# Refining a minibinder against ACP S-malonyltransferase

Target, bacterial ACP S-malonyltransferase: MKGILADNDVQGILTALVSIWLSETWRDLWIELNCSLETFPSLDLPRNASDAVVWEACQNHQIVLITGNRNAESPESLEATIRSLNRPDSLPVFTFSNPKRVLKDRGYANLVAERLLDYLMSVQDYRGTGRIYVP

Starting minibinder, 92 residues: QNKSLKDLIYDFLFEVVAAIFRGGDFDMEYYKEEPKEIIKVGGSDKEKSEIIKILEQYKDYNYDLFYDDDYDYDFGYFYEILVYILELLKNQ

The site centres on a helical stretch of the target, where small Gly12, Thr15, Ala16 and Ser19 lie among hydrophobic Val18, Ile20 and Leu22. Around it are the target's charged Glu24 and Arg27, a helical patch from Val102 to Ala109, and loop residues from Leu37 to Arg47. The binder meets this surface with helices 1, 3 and 4.

All structures and binding effects described here are inferred by computation, not observed in experiments. Each design is made from, and compared with, the best so far, called the working design. Substitutions carry forward only where stated.

## The central helix and its borders

The first design combines F14Y, Y58H, Y61R and D69N. Binder Phe14 packs against target Ala16, Ile20, Arg106 and Ala109, and Tyr58 against target Thr15, Val18 and Leu22. Binder Tyr61 covers target Leu37 and Thr39, while Asp69 grazes target Arg47.

Predicted affinity decreases sharply, and no reliable binding pose emerges. Making three aromatic contacts more polar may be responsible, but the effects cannot be separated.

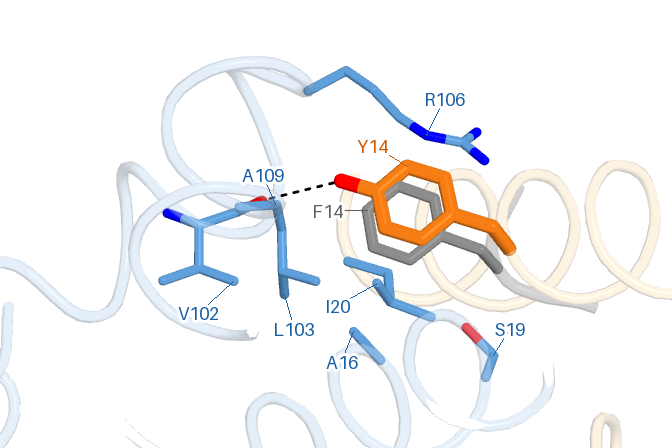
F14Y near target Ala16, Ile20, Arg106 and Ala109, with the old side chain gray, the new one orange and target residues blue. Throughout, dashed lines are the polar contacts of just the one model drawn; the discussion ignores those that don't recur across predictions.

Next, L13I alters a helix 1 leucine that only brushes target Ser19. The modelled interaction gets much stronger, and this becomes the working design. Ile13 packs against that serine, whose backbone also gains a hydrogen bond from binder Tyr58. Isoleucine branches closer to the main chain than leucine does, which probably places its bulk better against a small neighbour.

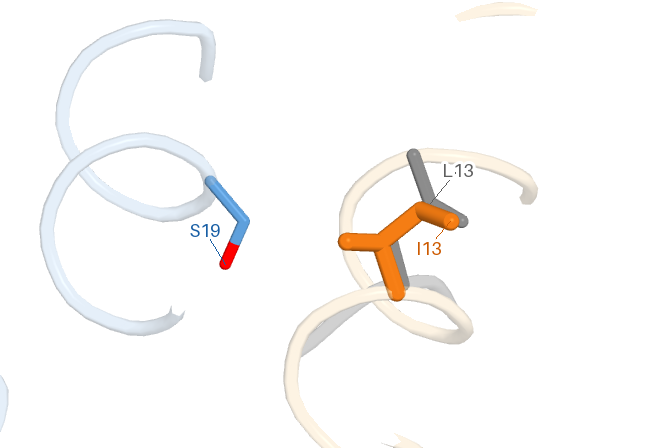
L13I beside target Ser19.

D7H and L65W replace an aspartate that forms a salt bridge with target Arg27 and a leucine resting on target Gln11. The pair is predicted to be very damaging. Trp65 reaches target Gln11 and Gly12, but His7 only skims target Ser23 and Glu24. The lost bridge may matter, as may crowding by tryptophan, since binder Phe75 loses its packing on target Gln11.

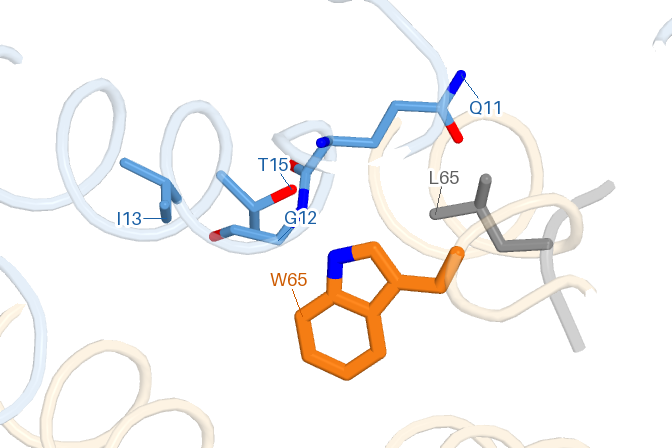
L65W near target Gln11, Gly12 and Thr15, with the old binder laid onto the new pose.

I54Q and Y58L change two helix 3 residues that meet target Leu22; the tyrosine also contacts target Thr15, Val18 and Ser19. Predicted affinity is essentially unchanged, and the working design stays. Gln54 still packs against target Leu22, while Leu58 makes only glancing contacts. A new hydrogen bond from binder Ser4 to target Glu24 may help compensate.

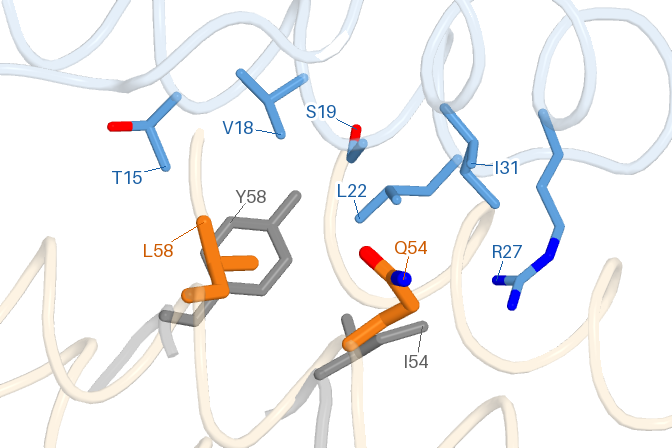
Y58L and I54Q facing target Thr15, Val18, Ser19 and Leu22.

Y58L returns with V41I, L65Y and F78Y. Binder Val41 has no steady target contact, Leu65 lies against target Gln11, and Phe78 against target Thr15. The result is a large predicted loss. Both new tyrosines keep those partners, and Tyr65 adds target Thr39, but Leu58 hardly reaches the surface and binder Val17 loses target Thr15. Looser central packing or the cost of burying hydroxyl groups could contribute.

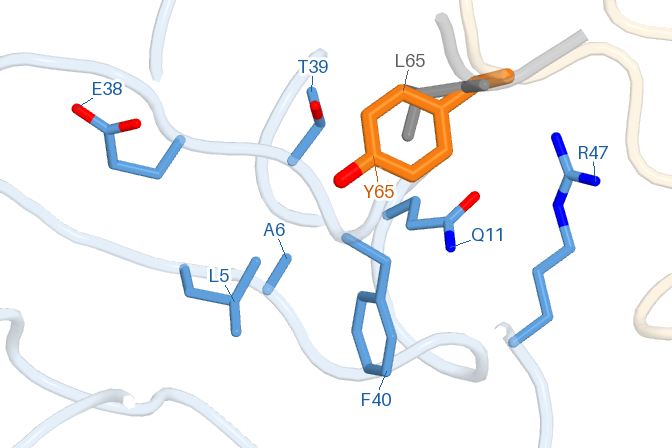
L65Y among target Gln11, Glu38, Thr39 and Arg47.

## Helix 1 and the patch around target Lys104

R22G removes a binder side chain that lies along target Lys104. This is predicted to destabilize the complex. Gly22 keeps only faint contact with target Leu103 and Lys104. Despite the matching charges, arginine's long carbon chain apparently supplies useful packing in this design.

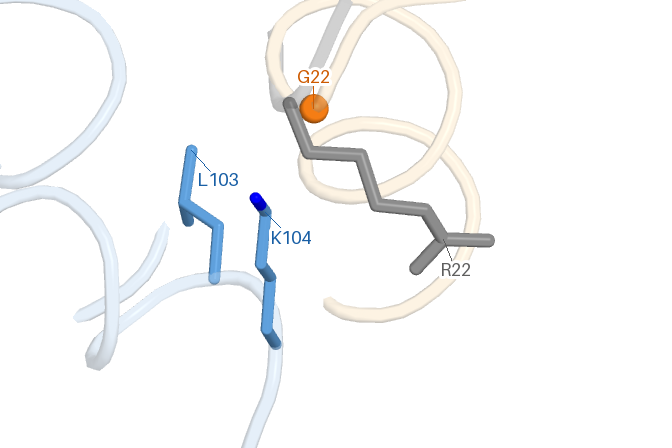
R22G opposite target Leu103 and Lys104.

One position away, F21L replaces a ring that sits over target Gly12. Predicted affinity decreases greatly. Leu21 still meets that glycine and adds target Leu103, so the contacts alone do not explain the result. Glycine leaves the helix backbone exposed, and a flat ring may cover it better than a branched chain.

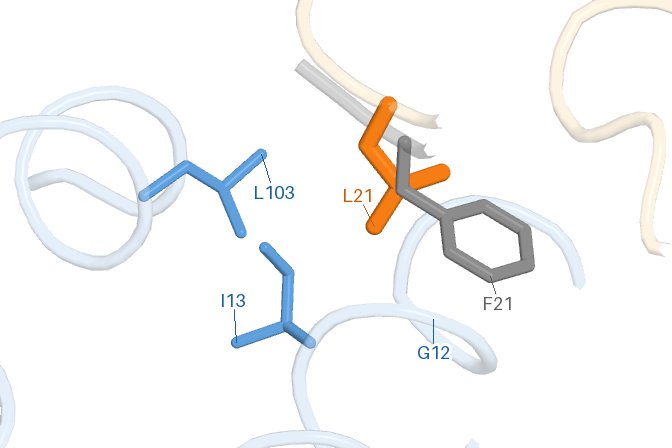
F21L near target Gly12, Ile13 and Leu103.

Another design joins F14E, R22D, D68Y and D72Y. Binder Phe14 spans target Ala16, Ile20, Arg106 and Ala109, and Arg22 meets target Lys104. Binder Asp68 grazes target Arg47, while Asp72 has no steady partner.

The modelled interaction gets far weaker, and the pose shifts. Glu14 forms a salt bridge with target Arg106, but binder Asp11 loses its own. Asp22 loses steady contact and Tyr68 meets target Asn8. Giving up hydrophobic packing merely to swap one bridge for another is a plausible part of the cost.

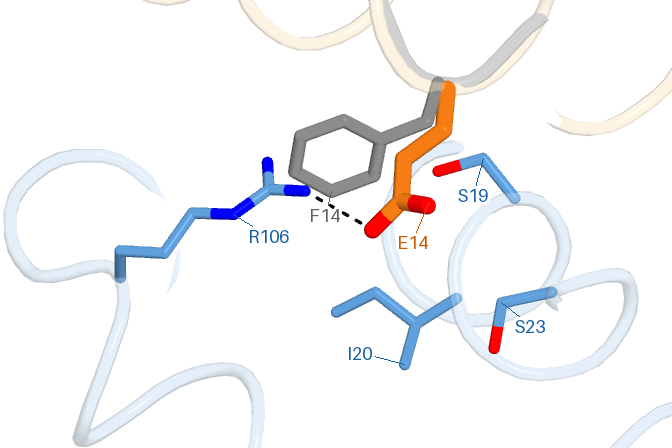
F14E near target Ile20 and Arg106, with the old binder superimposed on the new pose.

## Around target Ser19 and Leu22

I13S puts a small polar residue where isoleucine packs against target Ser19. It is predicted to be highly damaging. Ser13 scarcely reaches that residue, and the hydrogen bond from binder Tyr58 moves from its backbone to its side chain. Although the partner is polar, well-placed nonpolar bulk seems to suit it better.

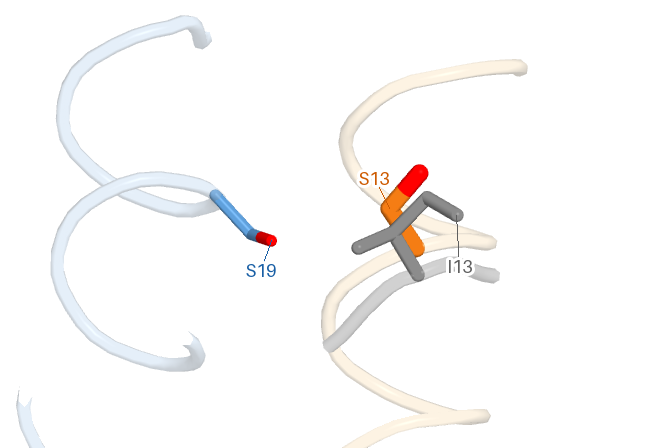
I13S next to target Ser19.

Y10E exchanges the binder ring resting on target Leu22 for an acid. A large predicted loss follows. Glu10 packs against target Ser23 instead. The likely cost is the missing hydrophobic contact, perhaps compounded by negative charge near target Glu24.

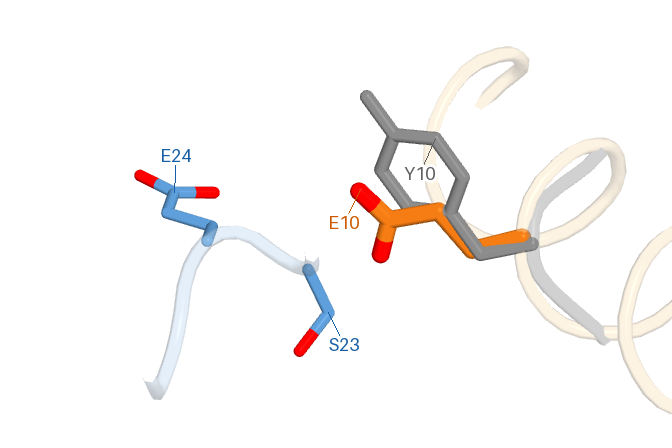
Y10E by target Ser23 and Glu24, with the old binder overlaid on the new pose.

## The flanks of the central helix

E15D shortens a binder residue with no steady target contact, and R22Y replaces the arginine against target Lys104. Predicted affinity decreases. Asp15 gains a salt bridge with target Arg106, and Tyr22 retains the lysine contact. Losses elsewhere may outweigh the gains: binder Val17 leaves target Thr15, and binder Asp64 loses its hydrogen bond to target Thr39.

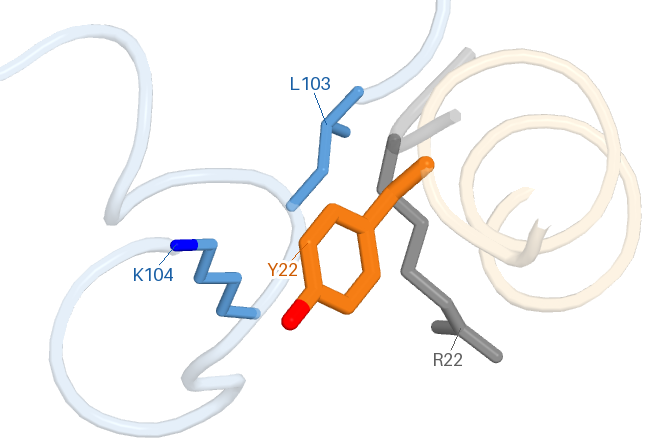
R22Y alongside target Leu103 and Lys104.

Y10E and R22Y are then combined with I54L and F75T. Binder Tyr10 and Ile54 share target Leu22, Arg22 meets target Lys104, and Phe75 covers target Gln11 and Gly12. The set is predicted to destabilize the complex severely. There is no dependable pose to interpret, though the earlier result for Y10E alone makes it a likely contributor.

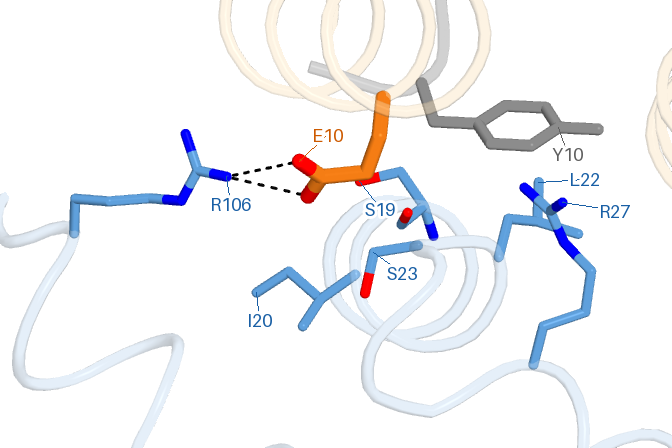
Y10E amid target Ser19, Leu22, Ser23 and Arg27.

D7M, A18I, R22N and Y61I alter residues that contact, respectively, target Arg27, Leu103, Lys104, and Leu37 with Thr39. The modelled interaction gets much weaker, and the binder cannot be placed with confidence. Removing a salt bridge and a ring while enlarging a packed alanine offers several possible causes, none isolated.

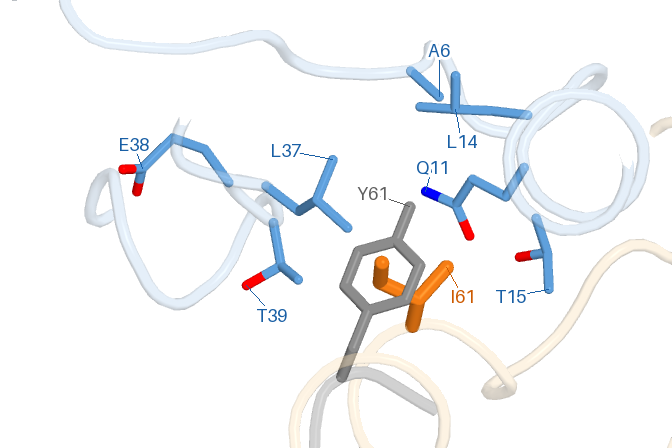
Y61I near target Leu14, Leu37 and Thr39.

The next design carries G23N, Q57N, Y58L and F75Y. Binder Gly23 and Gln57 lack steady target contacts, whereas Tyr58 lies across target Thr15, Val18 and Leu22, and Phe75 over target Gln11 and Gly12. Together the substitutions are predicted to be damaging. Leu58 merely brushes target Val18, and Tyr75 target Asn8 and Gly12, suggesting a cost from loosening both contacts at once.

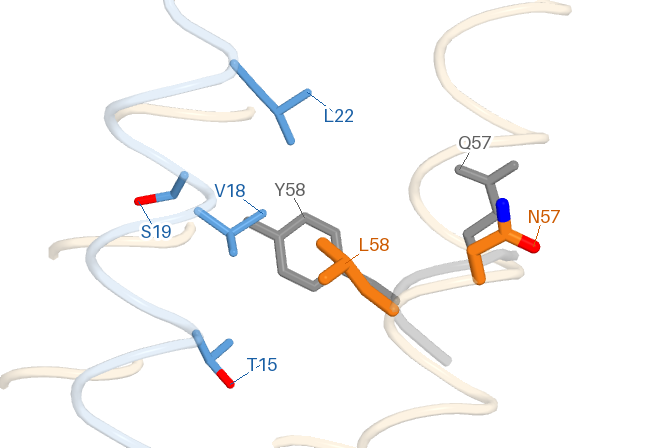
Y58L and Q57N by target Thr15, Val18, Ser19 and Leu22.

V17A, R22M, Y61F and D64E come together. Binder Val17 touches target Thr15 and Ala16, and Arg22 target Lys104. Binder Tyr61 covers target Leu37 and Thr39, while Asp64 hydrogen-bonds to target Thr39 and Arg47.

Predicted affinity decreases steeply. Met22 and Phe61 preserve their packing, but Ala17 keeps only target Ala16, and Glu64 makes neither hydrogen bond. The longer acid may fit this loop poorly, although it is not tested alone.

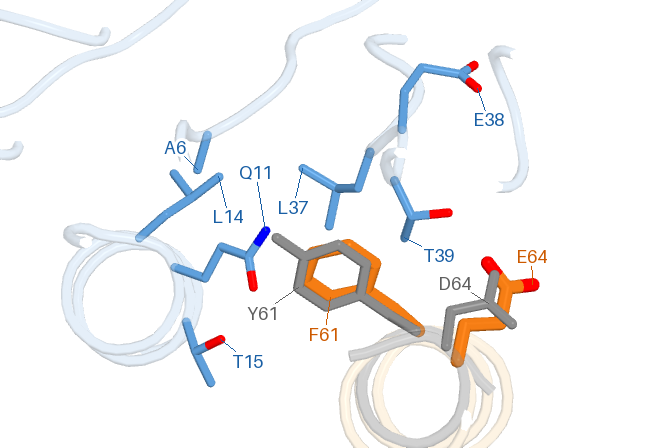
Y61F and D64E beside target Leu37, Glu38 and Thr39.

## The edge from target Leu22 to Arg27

K6Q replaces a lysine lying against the similarly charged target Arg27, and D69N an aspartate with no steady contact. The pair is predicted to be advantageous, and both enter the working design. Gln6 hydrogen-bonds to target Arg27, and Asn69 to target Gln11. Relief of charge repulsion probably helps, but either new bond could contribute.

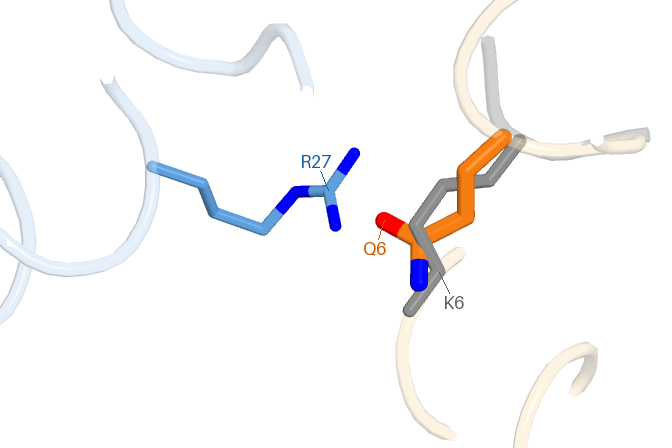
K6Q facing target Arg27.

Q6W changes that glutamine again, alongside V17A, R22G and I39M. Binder Val17 packs against target Thr15 and Ala16, Arg22 now only grazes target Leu103, and Ile39 has no steady partner.

Predicted affinity increases, and all four carry forward. Trp6 spreads over target Ser23, Glu24 and Arg27 and hydrogen-bonds to the backbone of target Leu22. Ala17 retains target Ala16, Gly22 and Met39 offer little or no contact, and binder Asp7 loses its salt bridge. Tryptophan's broad ring and hydrogen-bond donor are a plausible source of the gain, but no design isolates them.

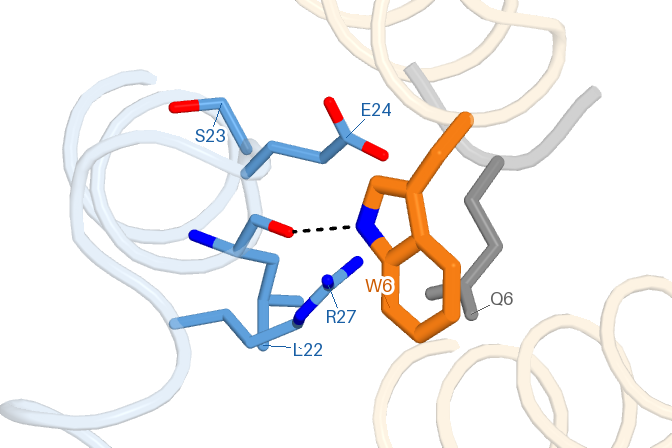
Q6W against target Leu22, Ser23, Glu24 and Arg27.

D7L, Y10D, I13Y and F75T follow. Binder Asp7 hydrogen-bonds to the backbone of target Glu24, Tyr10 covers target Ser19 and Leu22, Ile13 meets target Ser19, and Phe75 target Gln11.

The predicted loss is large. Asp10 gains a salt bridge with target Arg27 and a hydrogen bond to the backbone of target Glu24, but sits near that residue's negative charge. Leu7 and Thr75 lose steady contact, Tyr13 hardly reaches target Ser19, and binder Trp6 loses its hydrogen bond. The new polar contacts apparently cannot repay these losses.

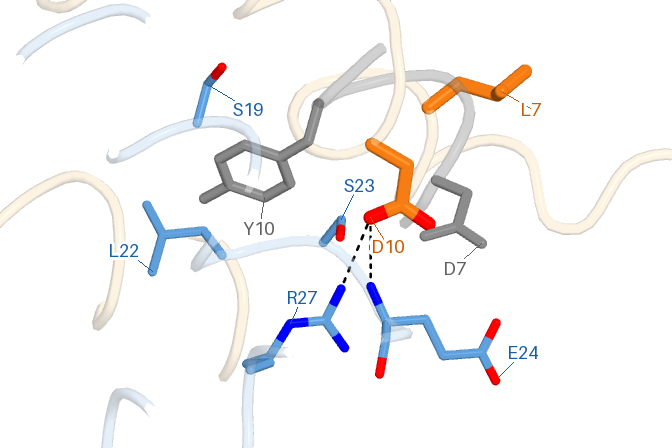
Y10D and D7L near target Leu22, Ser23, Glu24 and Arg27.

Y10L swaps the ring over target Ser19 and Leu22 for an aliphatic side chain. It is predicted to be tolerated, with no clear gain, so the working design keeps tyrosine. Leu10 retains both partners and adds target Ser23, although binder Trp6 and Ile13 each lose some packing. Compared with the acidic variants, this suggests that hydrophobicity matters more here than the ring itself.

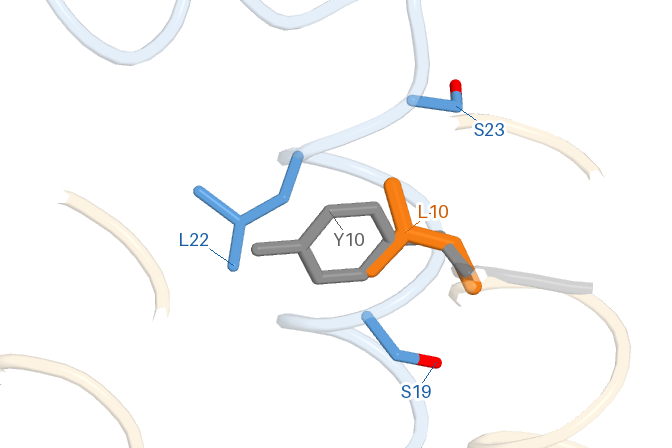
Y10L over target Ser19, Leu22 and Ser23.

## The whole interface

The best design carries K6W, L13I, V17A, R22G, I39M and D69N. Its modelled interaction is far stronger than that of the start, and its interface is predicted with confidence.

Final sequence: QNKSLWDLIYDFIFEVAAAIFGGGDFDMEYYKEEPKEIMKVGGSDKEKSEIIKILEQYKDYNYDLFYDNDYDYDFGYFYEILVYILELLKNQ

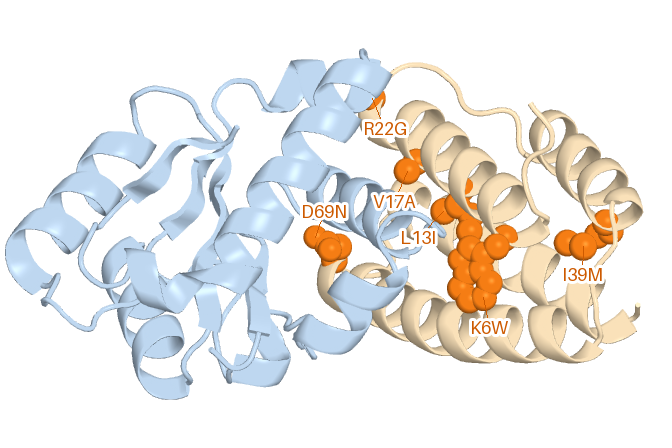
The final complex, with the target pale blue, the binder pale orange and side chains that differ from the start as orange spheres.

The predictions favor close nonpolar packing along the target's central helix. Single substitutions give the clearest guidance: isoleucine at binder position 13 against target Ser19, phenylalanine at 21 over target Gly12, and tyrosine or leucine at 10 against target Leu22. Combined substitutions suggest, less firmly, keeping binder Phe14, Leu65, Phe75 and a ring at 61. Binder Tyr58 packs broadly, though leucine is predicted to be tolerated there alongside I54Q.

At the edges, the predictions favor an uncharged hydrogen-bonding residue at binder position 6, tryptophan or glutamine, near target Arg27, and asparagine at 69 near target Gln11. Both preferences come from combined substitutions. The predictions argue against acids at binder position 10 and probably 14, against serine at 13 or leucine at 21, and against adding salt bridges at the expense of hydrophobic packing.